Side-chain replacements in a minibinder against a Polyporaceae hydrophobic surface binding protein A-domain-containing protein

Target sequence: MARFFATATFLTYVSLVASGLAHAAPARRQLGNLECNIDRAEIIFHVATLSGVVNTLGNNTNLVAANNTVDADVMALQSGTQGAGAAIKQIVIALINGEVADPDLRDQVGGNLTVIQGALGDLSSTDNSTSALLDMALTEFTNSVNAANGVVNNCK

Starting binder sequence: SIPTLRRMGREFKRLVRELFEAYDAVQEAGDHPTKEQVDAFAQALKDFQDVLEEFEGQKPGPDILEAFQLIAARLGEELAELQRLAQ

The site is largely helical. Helix 1 of the 87-residue binder runs past target Leu34, Ile38, Ala41 and Phe45, with its N-terminal end against target Met136. Helix 2 and the following loop lie over target Ala48, and helix 3 covers target Ile44 and the stretch from target Gly85 to Ile96, which includes the charged Lys89. Target residues are always labelled as such, and all others belong to the binder.

All structures and changes in binding are computed, with none measured experimentally. Each design is made from and compared with the template, meaning the best binder so far, initially the starting sequence.

With Asp63His and Leu70His, both in helix 3, predicted binding is worse than that of the template. His63 has a hydrogen bond to target Lys89 where aspartate has a salt bridge. His70 keeps the leucine's contact with target Ile93 but loses target Ile96. Either the lost charge pair or the more polar side chain at position 70 could be responsible.

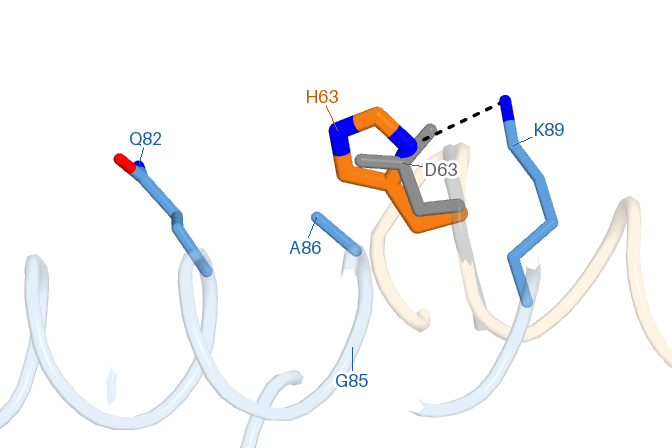
Asp63His beside target Gly85, Ala86 and Lys89, with the old side chain in gray, the new one in orange and target residues in blue. Here and below, any dashes link polar atoms that lie close in one sampled model; only those that persist from model to model count as bonds in the text.

The Val16Thr design, altered in helix 1, is predicted to be an equivalent binder. Valine rests against target Ile38 and Ala41, whereas threonine keeps only the former. Phe20 meanwhile gains target Ile38, and Leu75 gains target Leu31. Threonine's similar branched shape may be why its hydroxyl is tolerated. The template retains valine.

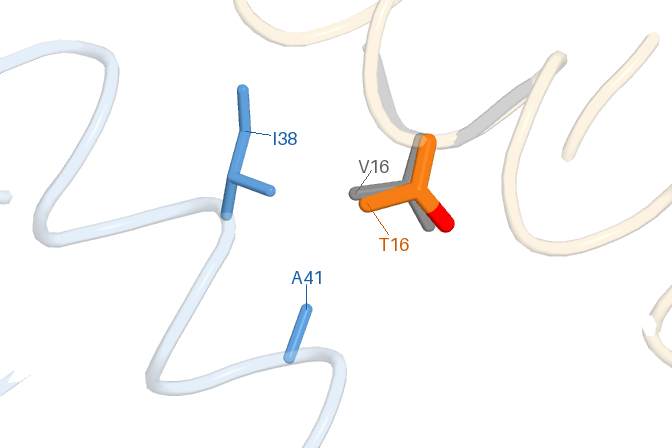
Val16Thr with target Ile38 and Ala41.

Once Asp63Tyr is made, the modelled interaction with the target is weakened. Tyrosine lies against target Gly85 and Ala86 but gives up both the packing and the salt bridge with target Lys89. Although Leu70 now touches that lysine, nonpolar contact appears to be a poor substitute for an opposing charge at position 63.

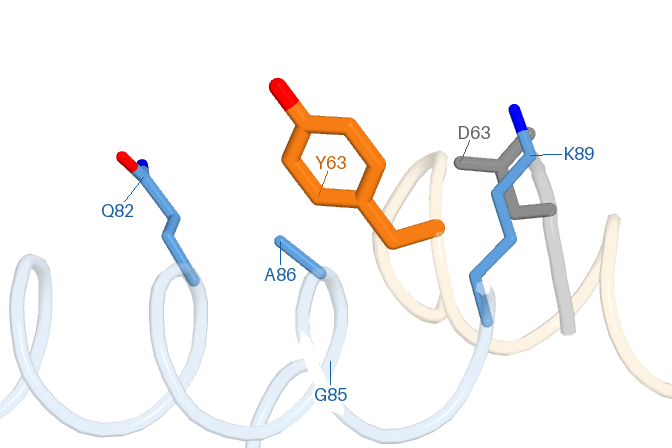
Asp63Tyr with target Gln82, Gly85, Ala86 and Lys89.

According to the prediction, the Phe55Tyr design binds about as well as the template. This helix 2 ring stays on target Phe45 and Ala48, while its packing against target Thr49 gives way to hydrogen bonding with that residue, including its backbone. The new bonds may only repay the cost of taking a hydroxyl out of water. Phe55 is kept.

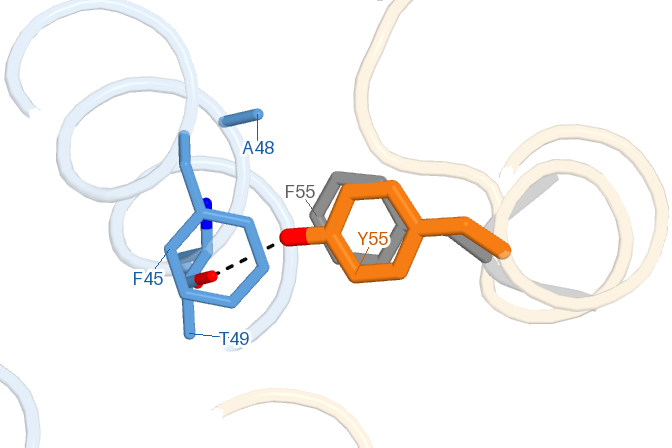
Phe55Tyr beside target Phe45, Ala48 and Thr49.

Predicted binding after Ala67Ser, in helix 3, is on par with that of the template. Alanine touches target Val92, and serine touches target Ile44 instead. Elsewhere Leu5 gains target Thr49, and the Pro60 backbone loses its hydrogen bond to target Ser51. Serine seems small enough to fit among these nonpolar neighbours, but it is not adopted.

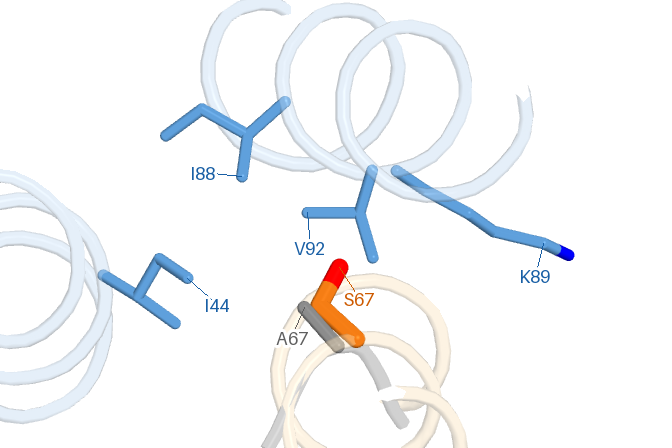
Ala67Ser among target Ile44, Ile88, Lys89 and Val92.

For the design combining Gly61Thr in the loop with Asp63Tyr, the computed verdict is a greatly impaired binder. Gly61 only grazes target Ser51, whereas threonine packs against it and bonds to it through the backbone. Pro60 loses its own bond to that serine and its contact with target Ala48. Tyr63 touches target Lys89 but cannot form the salt bridge. The loss exceeds that from Asp63Tyr alone, which suggests that a branched residue in place of the flexible glycine also disturbs the loop.

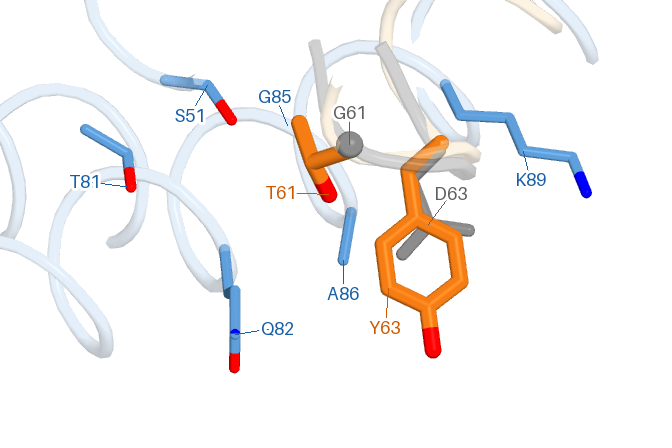
Gly61Thr and Asp63Tyr with target Ser51, Gly85, Ala86 and Lys89.

Once Phe68Leu is made in helix 3, the predicted interaction is strengthened. Phenylalanine contacts target Ala41, Ile44 and Phe45, and leucine keeps the latter two. Leu5 gains target Thr49, Phe20 gains target Ile38, and the backbone bond to target Ser51 passes from Pro60 to Gly61. Ile64 and Leu70 lose target Ile44 and Ile96, respectively. A smaller side chain that is still hydrophobic may let the helices settle more comfortably. This design becomes the template.

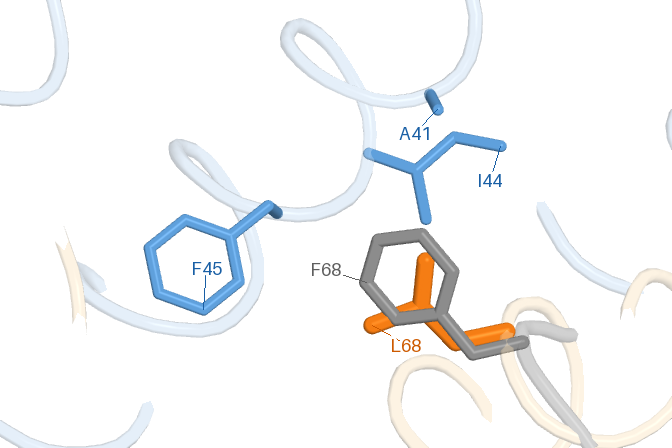
Phe68Leu with target Ala41, Ile44 and Phe45.

The prediction has the Pro60Met design binding less well than the template. Methionine keeps the loop proline's contact with target Ala48 and extends to target Thr49, but Phe55 loses both of those residues. The longer side chain plausibly competes with the ring, and the loop may miss proline's rigidity. New contacts elsewhere, including a hydrogen bond from Arg74 to target Gln30, do not make up the difference.

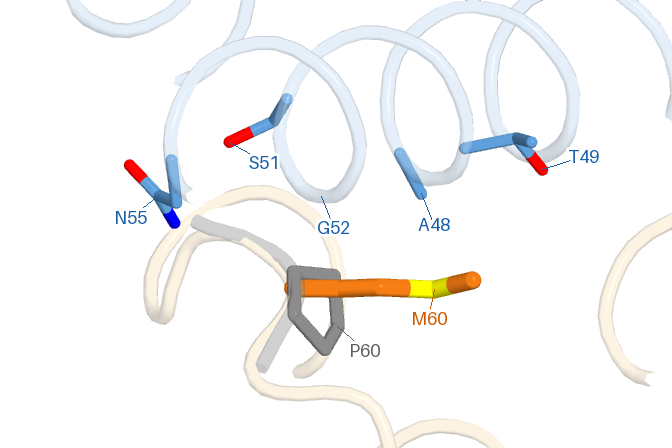
Pro60Met near target Ala48, Thr49, Ser51 and Gly52.

Binding after Leu5Glu, early in helix 1, is expected to be worse than that of the template. Leucine spans target Thr49 and Met136. Glutamate keeps only the methionine, and nearby Ile2 loses target Leu133. A carboxylate is costly to remove from water and probably suits this largely nonpolar patch poorly.

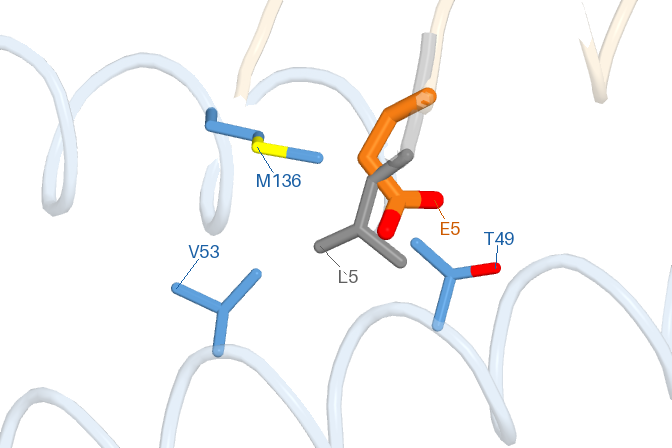
Leu5Glu with target Thr49, Val53 and Met136.

The design carrying Met8Arg and Phe12Leu, both in helix 1, is modelled as a far poorer binder. Met8 brushes target Phe45, while arginine finds no lasting partner. Leu12 stays on target Phe45 but lacks the ring's contact with target Ala41. The start of the helix also changes partners: Ile2 leaves target Ala132, Leu133 and Met136 for target Gly52 and Val53, and Arg6 forms a salt bridge with target Glu140. The added charge, the lost ring or both could be the cause.

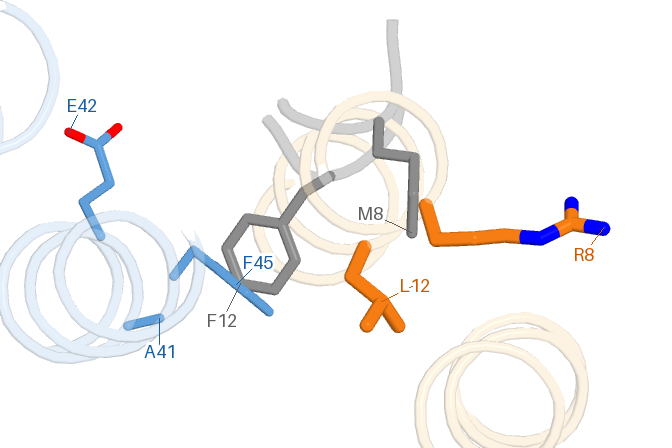
Met8Arg and Phe12Leu with target Ala41, Glu42 and Phe45.

With Lys13Tyr in helix 1 and Glu66Trp in helix 3, the computed interaction stays at about the template's level. Lys13 scarcely reaches target Glu42, whereas tyrosine packs against it and target Ile38. Trp66 keeps contact with target Lys89 and adds target Ile93, at the cost of the glutamate's salt bridge. Added packing may balance the lost charge pair. Neither replacement is carried forward.

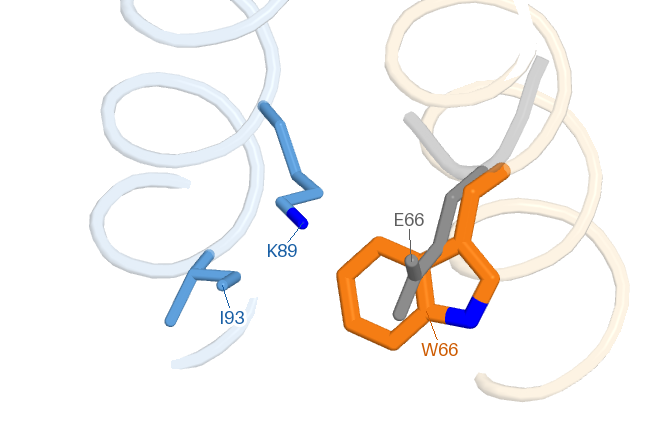
Glu66Trp beside target Lys89 and Ile93.

According to the prediction, the Asp24Ala design binds much as the template does. This helix 1 aspartate makes only glancing contact with target Leu34 in the template, and alanine has no stable contact, while Leu70 regains target Ile96. The side chain seems to contribute little, and the template is unchanged.

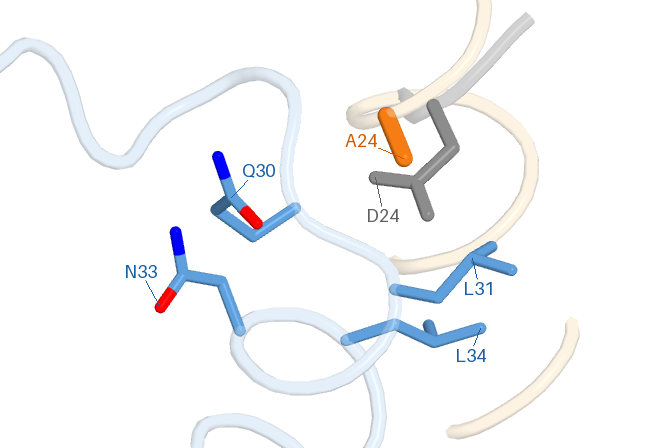
Asp24Ala near target Gln30, Leu31, Asn33 and Leu34.

After Ile2Val and Arg6Lys, at the start of helix 1, modelled binding is comparable to the template's. Valine covers target Ala132, Leu133 and Met136 as isoleucine does, and lysine, like arginine, only skims target Met136. Both replacements conserve the local chemistry, which probably explains the outcome, although distant Ile71 loses target Val92. The pair is not retained.

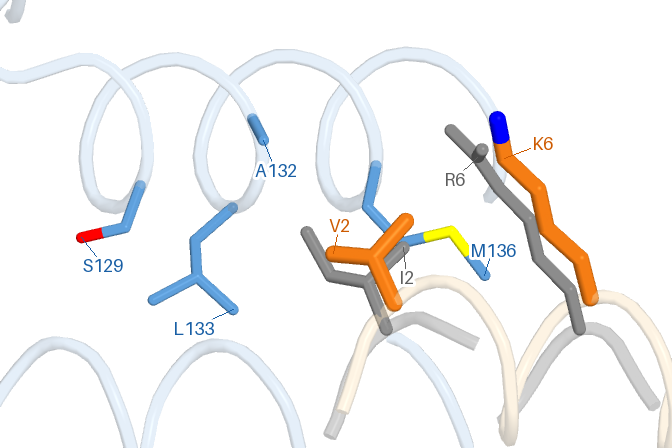
Ile2Val and Arg6Lys with target Ala132, Leu133 and Met136.

For Met8Leu in helix 1 together with Ile64Ala in helix 3, the predicted verdict is a greatly improved binder. Leu8, like methionine, has only marginal contact with target Phe45. Ala64 keeps the isoleucine's contacts with target Val47 and Ala48 and drops target Gly85. In the loop, the backbone bonds from Lys59 to target Asn55 and from Gly61 to target Ser51 disappear, and Gly61 bonds directly to the backbone of target Ala48. Arg6 and Lys13 now pack against target Met136 and Glu42, respectively. Less bulk at position 64 may allow a closer approach, but neither replacement is tested alone, so the credit cannot be divided. Both enter the template.

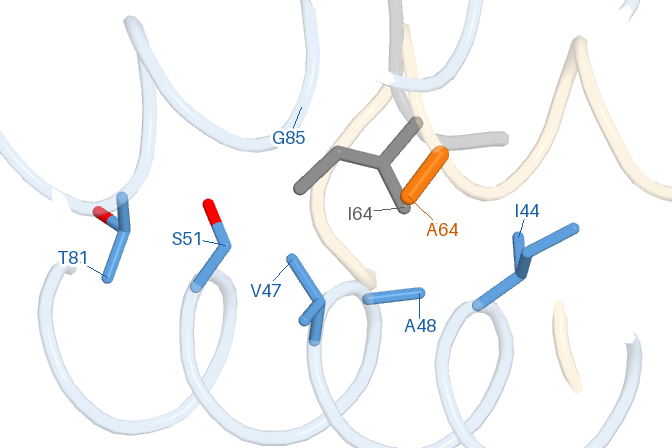
Ile64Ala among target Ile44, Val47, Ala48, Ser51 and Gly85.

Once Glu28Asp is made at the far end of helix 1, the predicted interaction is essentially preserved. Glutamate lightly touches target Arg29, and aspartate is in equally slight contact with target Arg28. Neither acid forms a steady salt bridge, so side-chain length probably matters little at this edge. Glu28 stays.

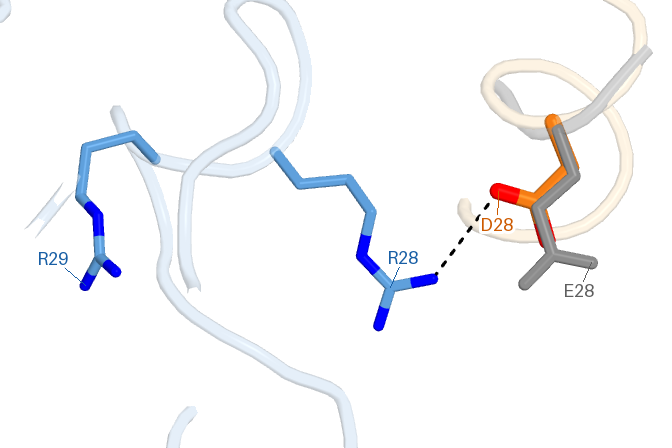
Glu28Asp near target Arg28 and Arg29.

The Phe20Asn design is computed to bind worse than the template. The helix 1 ring lies on target Asn37, whereas asparagine contacts target Ile38 and hydrogen bonds to target Asp39, and the binder shifts on the target. Arg17 loses target Ile38 and its salt bridge to target Glu35, Glu21 leaves target Leu34, and Asp24 approaches the like charge of target Glu35. Leu19 and Tyr23 find new packing, but the ring appears to hold the helix in a more favorable position.

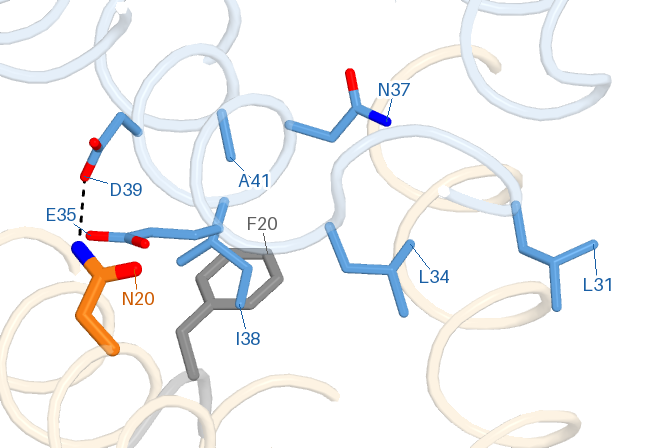
Phe20Asn with target Leu34, Glu35, Asn37, Ile38 and Asp39.

Expected binding after Glu28Gln is about level with the template's. The neutral amide loses the glutamate's faint contact with target Arg29, while Tyr23 picks up target Leu31. Charge at position 28 thus seems as unimportant as length, and the replacement is not taken up.

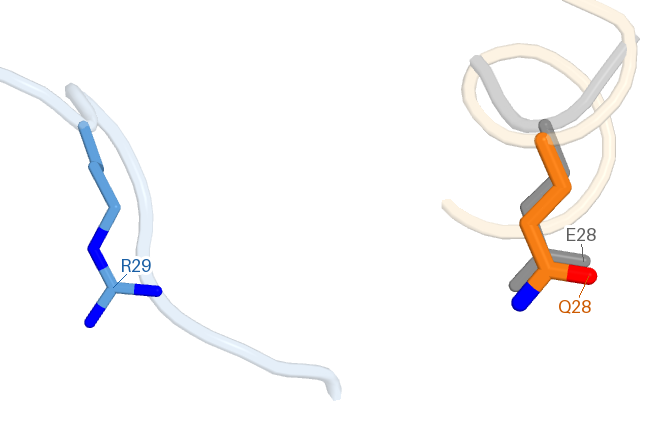
Glu28Gln near target Arg29.

The design with Lys13Tyr and Ala67Ser is predicted to be equivalent to the template. Tyr13 keeps the lysine's contact with target Glu42 and adds target Ile38, and Ser67 keeps the alanine's contact with target Val92 and adds target Ile44. Both replacements also appear in earlier neutral designs, and the extra contacts bring no evident benefit. The template stands.

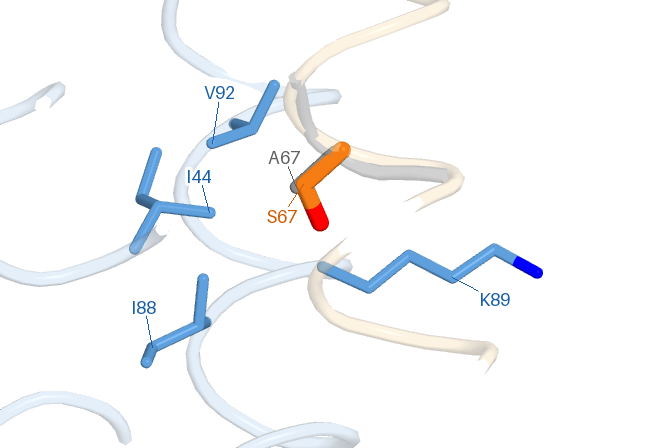
Ala67Ser with target Ile44, Ile88, Lys89 and Val92.

The best design overall carries Met8Leu, Ile64Ala and Phe68Leu, and is predicted to bind far better than the starting binder, with a confidently modelled interface.

Final binder sequence: SIPTLRRLGREFKRLVRELFEAYDAVQEAGDHPTKEQVDAFAQALKDFQDVLEEFEGQKPGPDALEALQLIAARLGEELAELQRLAQ

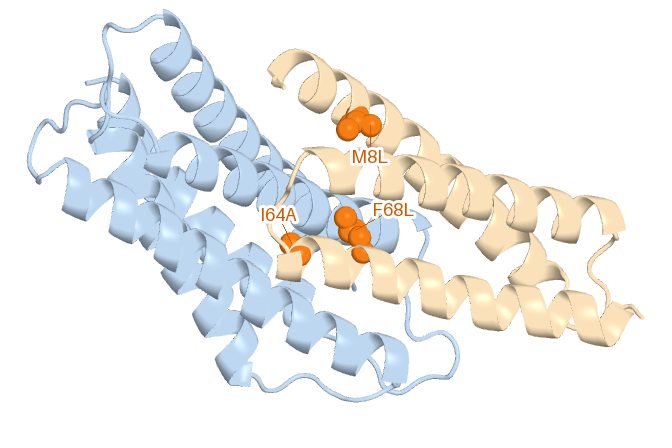
The final complex, with the target in pale blue, the binder in pale orange and the side chains of Leu8, Ala64 and Leu68 as orange spheres.

For this target, the predictions favor a hydrophobic face with modest side chains where helix 3 meets target Ile44 to Ala48: leucine over phenylalanine at position 68, and alanine at 64 in combination with leucine at 8. Around these, the favored design has aromatic rings at position 12 on target Phe45, at 20 on target Asn37, and at 55, where tyrosine also serves. Aliphatic residues at 2 and 5 cover the patch around target Met136. A small residue at 67, with Leu70 and Ile71, meets target Val92, Ile93 and Ile96. Asp63 pairs with target Lys89, Arg17 pairs with target Glu35, and Pro60 and Gly61 hold the loop against target Ala48.

The predictions disfavor glutamate at 5, asparagine at 20, methionine at 60 and tyrosine at 63, the last especially alongside threonine at 61. They also disfavor the pairs Met8Arg with Phe12Leu and Asp63His with Leu70His. Positions 6, 13, 16, 24, 28 and 66 tolerate the replacements tried without clear gain, and an added contact or hydrogen bond is not in itself a sign of better predicted binding.